# Shaping a nanobody against a putative metallo-hydrolase

A tryptophan, with its broad double ring, sits at the very end of our target's chain and marks one edge of the binding site. The target is a putative metallo-hydrolase from Eubacteriales, possibly just one domain of it, and the binder is a nanobody. All structures here are generated by a model, and all binding effects are predicted from them, not measured.

Here is the target: MIIKTITGGIFDSISYLICEGDKAAVIDLGVKSEKILAAAAEMKVSIEKIIMTHGHIDHIVELDHILEKTNAKAYIHVDDEPALTDAKLNVSAFTFSHQTINSRCELLRDGSVLKVGSLELKVIHTPGHSPGSICILAGSSLFSGDTLFCNGYGTVELPNGDFEEIYRSITDILFNLPEDTTVYPGHGSSTSIEQEKRTNPIRHAVEW

And here is the starting nanobody: EVQLVESGGGLVQAGGSLRLSCVASGINSRLGGAAWYRQPPGNERDWVATISRKQMKYADSVKGRFTVSRDNAKNTLYLQMNSLEPEDTATYYCWDFRRPIWGQGTLVTVSS

Modelled complex:
């Protein structure tokens, strides 16, 4: 498995190209489709799956465009599907863009498993930043979207954000993963479960 | 957009006192659960104190010397620091658990 980090998306969002043999998956679509396609061509891989960690515009904006140029299937958690067609839920309404997505996605749930070649991608439902926020576990690598960051976590001030949910998602679910798990977030630097268990400010939250 | 701005730092002699403020500004700028952190020169950020609607908690190194409080009418978080020691020298940051963004902080220097 080879992971290509593709930066420069809307709001400095990050897309990931996960390569296994001659096949690949893309995690999140805030980066221009041409950069993702160029990375796939350089790696000599075919994009089979596109997985959005949540339904905010900086992670979904390029979906219609990239699906026109690939034979990939697109995936989102069932609880964030409404954001594809609702500019308030995907927060594009707050940027005066009012963007929606026309393409259909296959719906994920907690425990869904996707394959890229011989690689298994396990879906972990981690609500709080949005209702349908997920992390993707591939071997010892976690693609955390906007749930867990290096020394931080996703805001809960956007529509349908919930602090108690993100707190449980991080402390009861993600912090129980193997400590040597590498975390690849939707924004900012990579980290590990060990590091965030030691340093993350979520640790010092008290009863709300 | 709501911002958190720390202030009240400065130079103080050991044994002295200082009061830090953190102001939430902007429309709908209500504070929720919040915390103070500090970053000593050349070191990682350390937790100092947390306040919520129900309770306050303190790091062992500051218990009995520091008090966290807030004024909801002013959307302001305070840190009262008494009996300051040179080891309290750091840049102090506030943190709103709903708005997980680090600001610039305010520098406190405690001289012997």
């Amino acid at each position: 498995m080879i992971i290509k980090t593709i930066t420069g998306g809307i709001f400095d969002s990050i897309s990931y190209l996960i390569c296994e043999g001659d096949k690949a998956a893309v995690i999140d679509l805030g980066v221009k489709s041409e950069k993702i396609l160029a990375a796939a061509a350089e790696m000599k891989v075919s994009i089979e799956k596109i997985i959005m960690t949540h339904g905010h515009i900086d992670h979904i904006v390029e979906l219609d465009h990239i699906l026109e140029k690939t034979n990939a299937k697109a995936y989102i958690h069932v609880d964030d599907e409404p954001a594809l067609t609702d500019a308030k839920l995907n927060v594009s309404a707050f940027t005066f863009s009012h963007q929606t997505i026309n393409s259909r996605c296959e719906l994920l749930r907690d425990g869904s498993v996707l394959k890229v070649g011989s690689l298994e991608l396990k879906v972990i439902h981690t609500p709080g930043h949005s209702p349908g926020s997920i992390c993707i576990l591939a071997g010892s690598s976690l693609f955390s979207g906007d749930t867990l960051f290096c020394n931080g976590y996703g805001t809960v001030e956007l529509p349908n954000g919930d602090f108690e949910e993100i707190y449980r998602s991080i402390t009861d679910i993600l912090f129980n993963l193997p400590e040597d798990t590498t975390v690849y977030p939707g924004h900012g630097s990579s980290t590990s479960i060990e590091q965030e268990k030691r340093t993350n400010p979520i640790r010092h939250a008290v009863e709300w | 957009e709501v911002q958190l701005v720390e202030s009240g730092g400065g130079l103080v002699q050991a044994g002295g006192s200082l009061r830090l403020s953190c102001v939430a500004s902007g429309i709908n700028s209500r504070l929720g659960g919040a915390a103070w952190y500090r970053q000593p020169p050349g070191n990682e950020r350390d937790w100092v104190a947390t306040i919520s609607r129900k309770q306050m908690k303190y790091a062992d190194s500051v218990k009995g010397r520091f008090t966290v409080s807030r004024d909801n009418a002013k959307n302001t978080l305070y840190l009262q620091m008494n009996s300051l020691e040179p080891e309290d020298t750091a840049t102090y940051y506030c943190w709103d658990f709903r708005r997980p963004i680090w600001g610039q902080g305010t520098l406190v220097t405690v001289s012997s």

We number each chain sequentially, without an antibody numbering scheme. That tryptophan is the target's Trp208. The nanobody's CDR3 lies along the target loop from Asn151 to Glu157, its CDR2 meets the tail around Val206, and its framework rests against Arg198, Pro201 and His204. Each trial makes one substitution in the current lead, the best design so far.

## 1. Position 98, CDR3

We begin with phenylalanine in place of Arg98, which is predicted to bind far more weakly. The arginine only grazes the target's Thr155, Val156 and Glu157, yet without it the model cannot place the nanobody reliably. A positive charge near that glutamate may matter more than such light contact suggests.

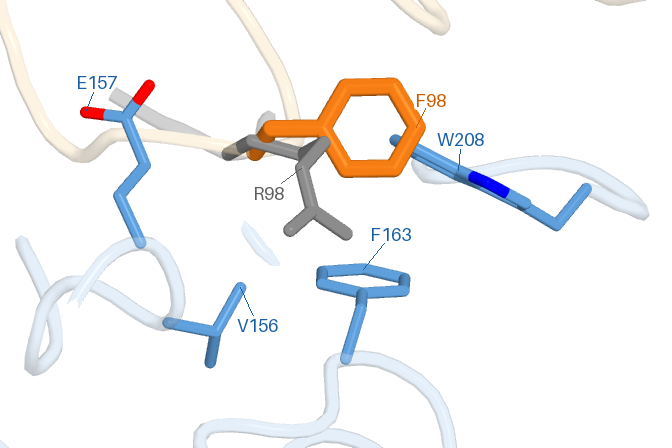
Phenylalanine in place of Arg98, overlaid on the earlier pose near Val156 and Glu157, with the old side chain gray, the new one orange and target residues blue. These views use one predicted model apiece and draw its polar contacts as dashes; the description keeps to bonds found in a majority of the models.

## 2. Position 97, CDR3

Methionine in place of Phe97 scores below the current lead. The phenylalanine rests against the target's Phe163, His204 and Ala205, while its backbone hydrogen-bonds to Tyr153. With methionine the binding mode becomes uncertain. Perhaps a long, flexible chain cannot reproduce the fit of a flat ring.

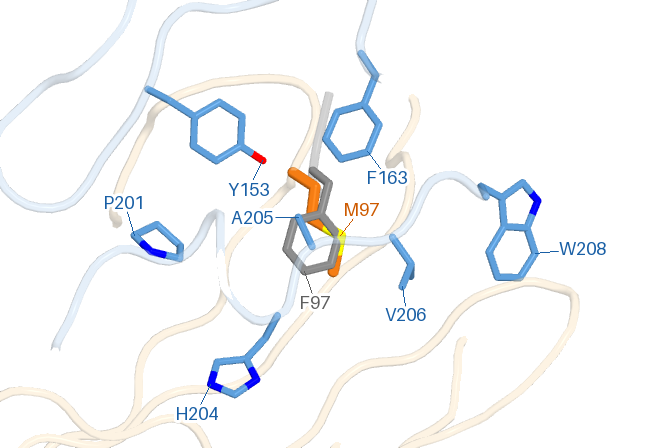
Methionine in place of Phe97, with the target's Tyr153, Phe163, His204 and Ala205.

## 3. Position 98, CDR3

Leucine in place of Arg98 is predicted to be severely damaging. The light contact with target residues 155 to 157 again gives way to an unsettled complex. Leucine is smaller than phenylalanine, so ring bulk alone is an unlikely explanation.

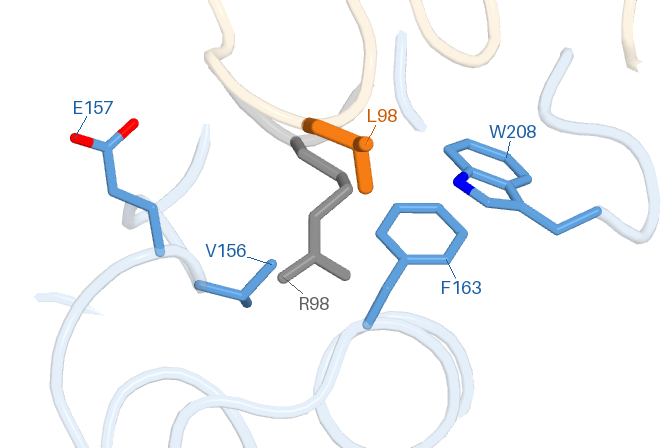
Leucine in place of Arg98, near the target's Val156, Glu157 and Phe163.

## 4. Position 100, CDR3

Tyrosine in place of Pro100 is predicted to impair binding greatly. Proline's compact ring nestles against the target's Tyr153 and Thr155, whereas the variant finds no dependable arrangement. There may be too little room for a large side chain against this loop.

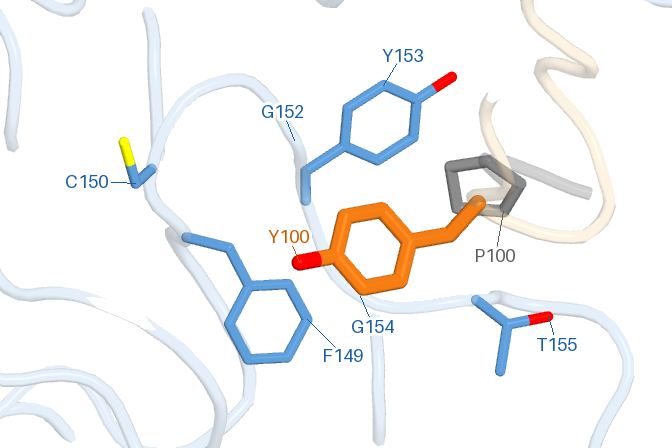
Tyrosine in place of Pro100, beside the target's Tyr153, Gly154 and Thr155.

## 5. Position 33, CDR1

Now take aspartate in place of Gly33, which is predicted to be strongly deleterious. The glycine just brushes the target's Trp208, and the variant's placement is doubtful. Aspartate adds both bulk and negative charge near a tail carrying Glu207, and either could be responsible.

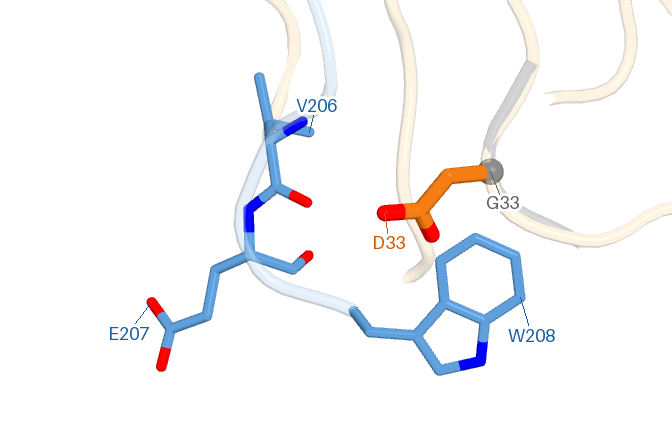
Aspartate in place of Gly33, overlaid on the earlier pose by the target's Val206, Glu207 and Trp208.

## 6. Position 52, CDR2

With histidine in place of Ser52, the nanobody is predicted to bind more weakly. Serine sits against the target's Val206, while histidine yields no trustworthy complex. Its ring may crowd a spot that suits a short side chain.

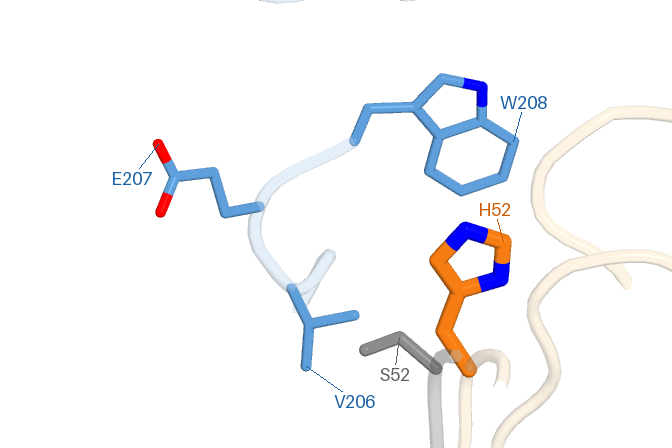
Histidine in place of Ser52, next to the target's Val206, Glu207 and Trp208.

## 7. Position 100, CDR3

Glutamate in place of Pro100 scores far below the current lead. We trade proline's contact with the target's Tyr153 and Thr155 for an ill-defined interface. Glutamate and tyrosine differ chemically, but both reach much farther than proline, which suggests a size limit.

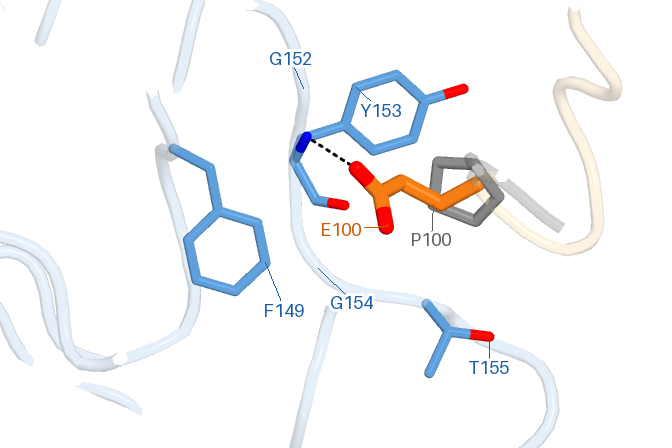
Glutamate in place of Pro100, with the target's Tyr153, Gly154 and Thr155.

## 8. Position 55, CDR2

Tyrosine in place of Gln55 is predicted to be neutral. Neither side chain keeps a lasting contact with the target, so the ring presumably has nothing to gain or disturb. We keep the glutamine.

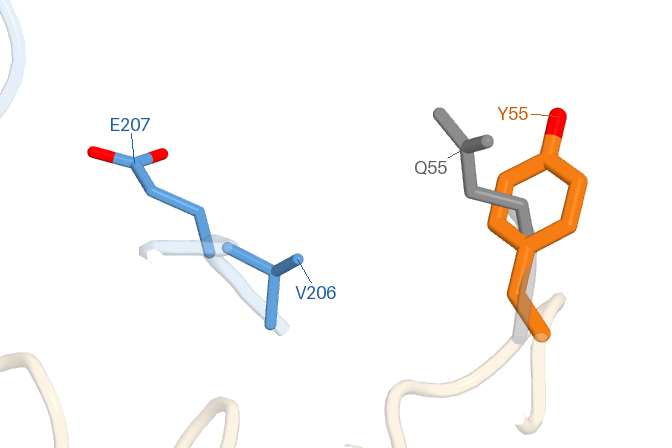
Tyrosine in place of Gln55, shown with the target's Val206 and Glu207.

## 9. Position 98, CDR3

Isoleucine in place of Arg98 is predicted to weaken binding sharply. Where arginine skims the target loop around Glu157, isoleucine leaves the docking unresolved. Aromatic and aliphatic replacements fare alike, so the missing ingredient is probably arginine's charge or its ability to donate hydrogen bonds.

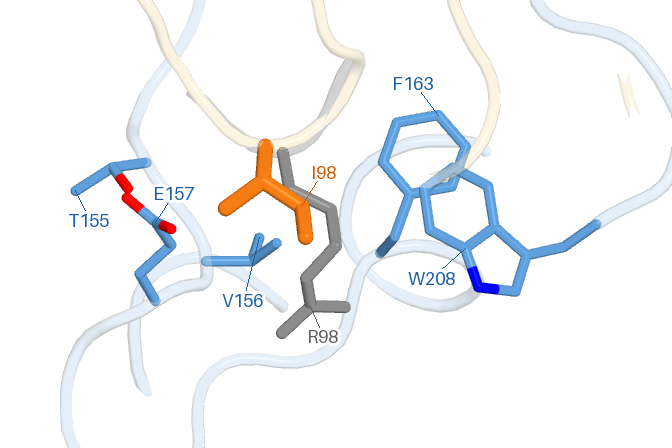
Isoleucine in place of Arg98, overlaid on the earlier pose near the target's Thr155, Val156 and Glu157.

## 10. Position 32, CDR1

Isoleucine in place of Gly32 is predicted to be tolerated, scoring about level with the current lead. A glancing touch on the target's Trp208 becomes real packing. Elsewhere, the nanobody's Trp95 gains a hydrogen bond to Tyr153, its Arg98 pairs backbone to backbone with Val156, and its Pro100 meets Gly154. These additions bring no clear advantage, for reasons the contacts do not reveal, and Gly32 stays.

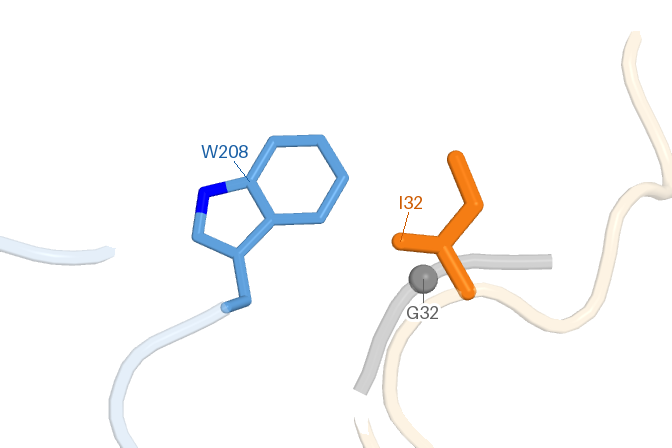
Isoleucine in place of Gly32, beside the target's Trp208.

## 11. Position 95, CDR3

Lysine in place of Trp95 is predicted to be highly damaging. The tryptophan lies against both Tyr153 and Pro201 of the target, linking two parts of the site. With lysine, no convincing complex emerges. A thin, charged chain is probably a poor substitute for a broad surface against those rings.

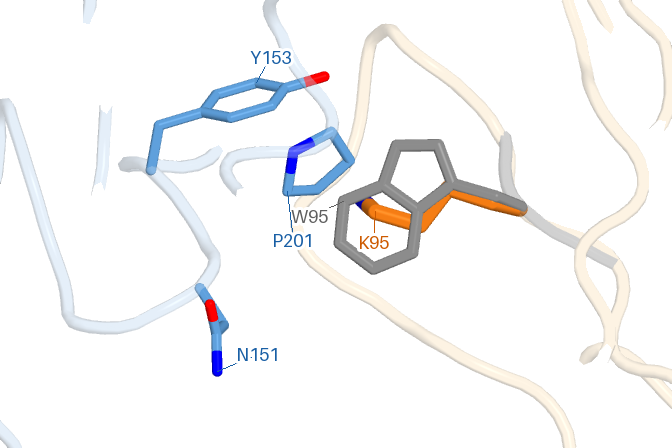
Lysine in place of Trp95, overlaid on the earlier pose with the target's Asn151, Tyr153 and Pro201.

## 12. Position 52, CDR2

Tyrosine in place of Ser52 scores well below the current lead, a large drop. Serine's contact with the target's Val206 is again replaced by an uncertain placement. The larger ring costs more than histidine does, consistent with tight space.

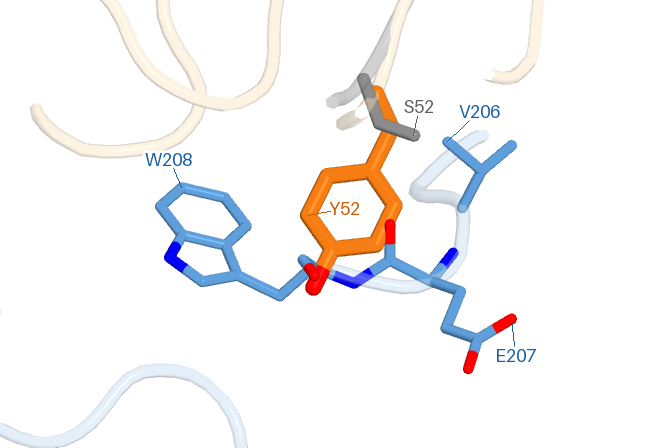
Tyrosine in place of Ser52, overlaid on the earlier pose by the target's Val206, Glu207 and Trp208.

## 13. Position 97, CDR3

Serine in place of Phe97 is predicted to improve binding. The ring's packing against the target's Phe163, His204 and Ala205 goes, but the backbone hydrogen bond to Tyr153 remains, and serine adds one to the backbone of Val206. This position apparently rewards a short polar group that can tie into the tail, something methionine cannot offer. Ser97 joins the current lead.

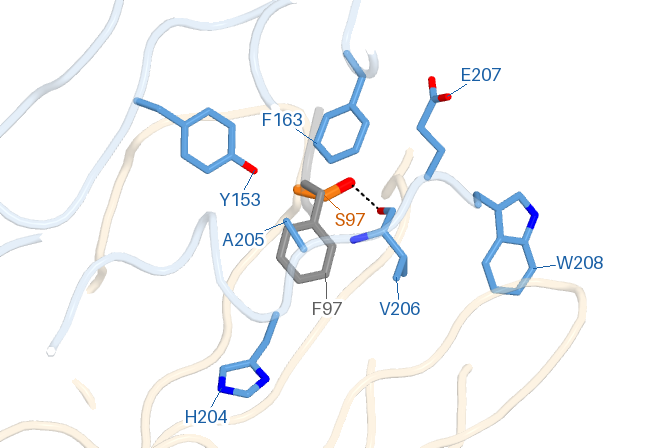
Serine in place of Phe97, among the target's Tyr153, Phe163, His204, Ala205 and Val206.

## 14. Position 99, CDR3

With methionine in place of Arg99, the design is predicted to bind much more tightly. The arginine lies against the target's Glu157 and forms a salt bridge with it. Methionine instead makes a backbone hydrogen bond to Thr155, and the neighboring Arg98 takes over the salt bridge. The framework's Glu44 loses a contact with the target's Thr199.

One reading is that the adjacent arginines compete for a single glutamate, and removing this one lets CDR3 settle. We carry Met99 forward with Ser97.

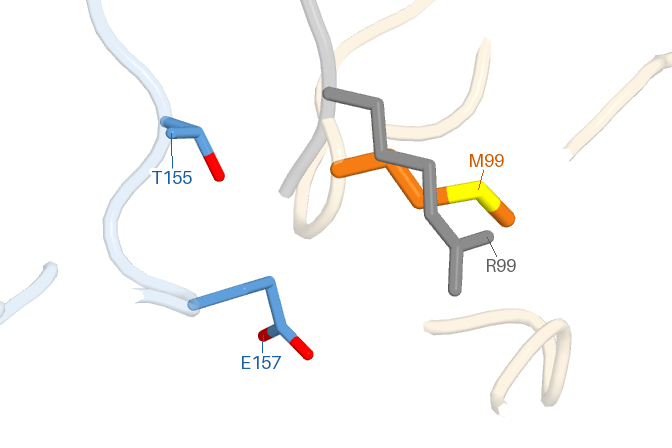
Methionine in place of Arg99, with the target's Thr155 and Glu157.

## 15. Position 33, CDR1

Phenylalanine in place of Gly33 is predicted to be very deleterious. In the current lead, the glycine lightly touches the target's Val206, Glu207 and Trp208. The variant cannot be positioned with any assurance. Since a neutral ring does as poorly as aspartate, crowding looks a likelier common cause than charge.

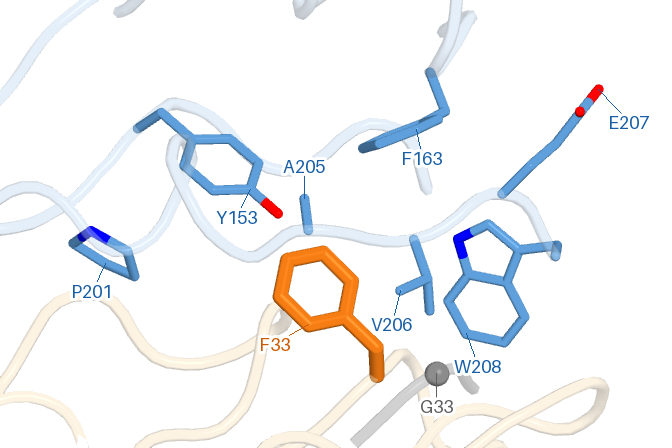
Phenylalanine in place of Gly33, near the target's Ala205, Val206, Glu207 and Trp208.

## 16. Position 100, CDR3

Alanine in place of Pro100 scores far above the current lead. It keeps proline's contacts with the target's Tyr153 and Thr155, and the gains come nearby. The nanobody's Trp95 hydrogen-bonds to Tyr153, while its Arg98 leans on Val156 and hydrogen-bonds to that residue's backbone.

Unlike tyrosine or glutamate, alanine lifts proline's backbone constraint while staying small, which may let CDR3 fit more closely. The Trp95 bond also appears in trial 10 without benefit, so it is unlikely to be the whole explanation. Ala100 enters the current lead.

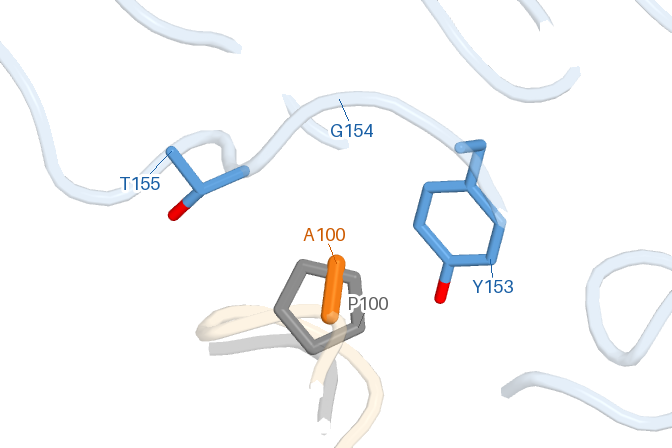
Alanine in place of Pro100, beside the target's Tyr153, Gly154 and Thr155.

## 17. Position 53, CDR2

Isoleucine in place of Arg53 is predicted to impair binding severely. Both residues lie against the target's Trp208, so the contacts do not account for the loss. Arginine's positive charge may suit an aromatic ring on an acidic tail, but that is conjecture. Arg53 stays.

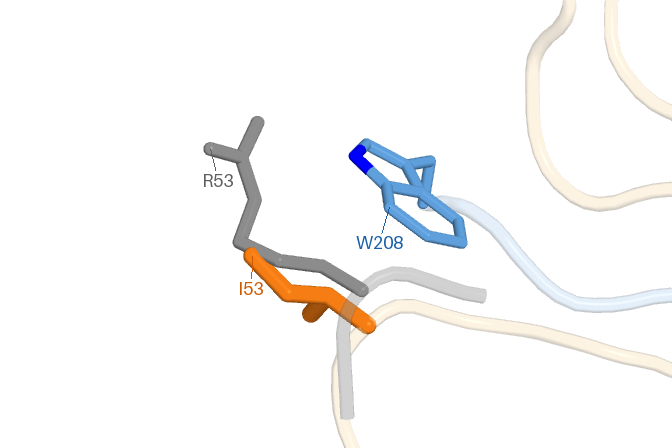
Isoleucine in place of Arg53, next to the target's Trp208.

## 18. Position 33, CDR1

Tyrosine in place of Gly33 is predicted to bind far more weakly. Where glycine only skirts the tail, tyrosine presses on the target's His204, Ala205 and Val206 and hydrogen-bonds to the backbone of Ala205. The framework's Tyr37 also gains a hydrogen bond to His204.

But three nanobody residues lose contacts: Thr50 its hydrogen bond to the His204 backbone, Ser52 its packing on Val206, and Trp95 its hydrogen bond to Tyr153. The ring seems to make room by displacing existing interactions, in keeping with the crowding inferred for aspartate and phenylalanine. We retain glycine.

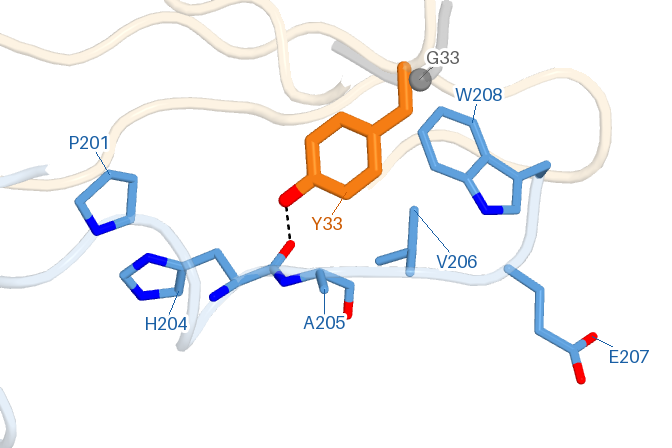
Tyrosine in place of Gly33, with the target's His204, Ala205, Val206 and Trp208.

## What this target wants

The best design comes from trial 16 and carries Ser97, Met99 and Ala100. It is predicted to bind much more tightly than the starting nanobody, with a confidently modelled interface.

Here is its sequence: EVQLVESGGGLVQAGGSLRLSCVASGINSRLGGAAWYRQPPGNERDWVATISRKQMKYADSVKGRFTVSRDNAKNTLYLQMNSLEPEDTATYYCWDSRMAIWGQGTLVTVSS

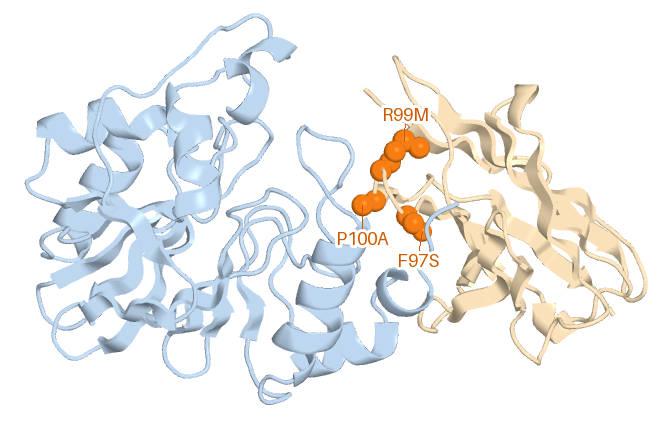
The whole final complex, with the target pale blue, the nanobody pale orange and the side chains that differ from the start as orange spheres.

The predictions favor a CDR3 that follows the target loop from Tyr153 to Glu157 closely, with several backbone hydrogen bonds. They favor tryptophan at 95, against Tyr153 and Pro201, and a short polar serine at 97, reaching the backbone of Val206. Position 98 is best left as arginine, which in the final model forms salt bridges with both Glu157 and Glu207. Beside it, uncharged methionine is preferred at 99 and small alanine at 100.

Along the target's tail, the predictions favor glycine at nanobody position 33, serine at 52 against Val206 and Trp208, and arginine at 53 on Trp208. The remaining support is untested by substitution. Thr50 and Trp47 hold the target's His204, Tyr37 and Trp102 meet its Pro201, Glu44 pairs with its Arg198, and Ile51 and Arg70 help surround its Trp208.

The substitutions tried at 32 and 55 make little predicted difference. What the predictions disfavor is added bulk at 33, 52 or 100, lysine at 95, methionine at 97, and hydrophobic replacements for Arg53 or Arg98.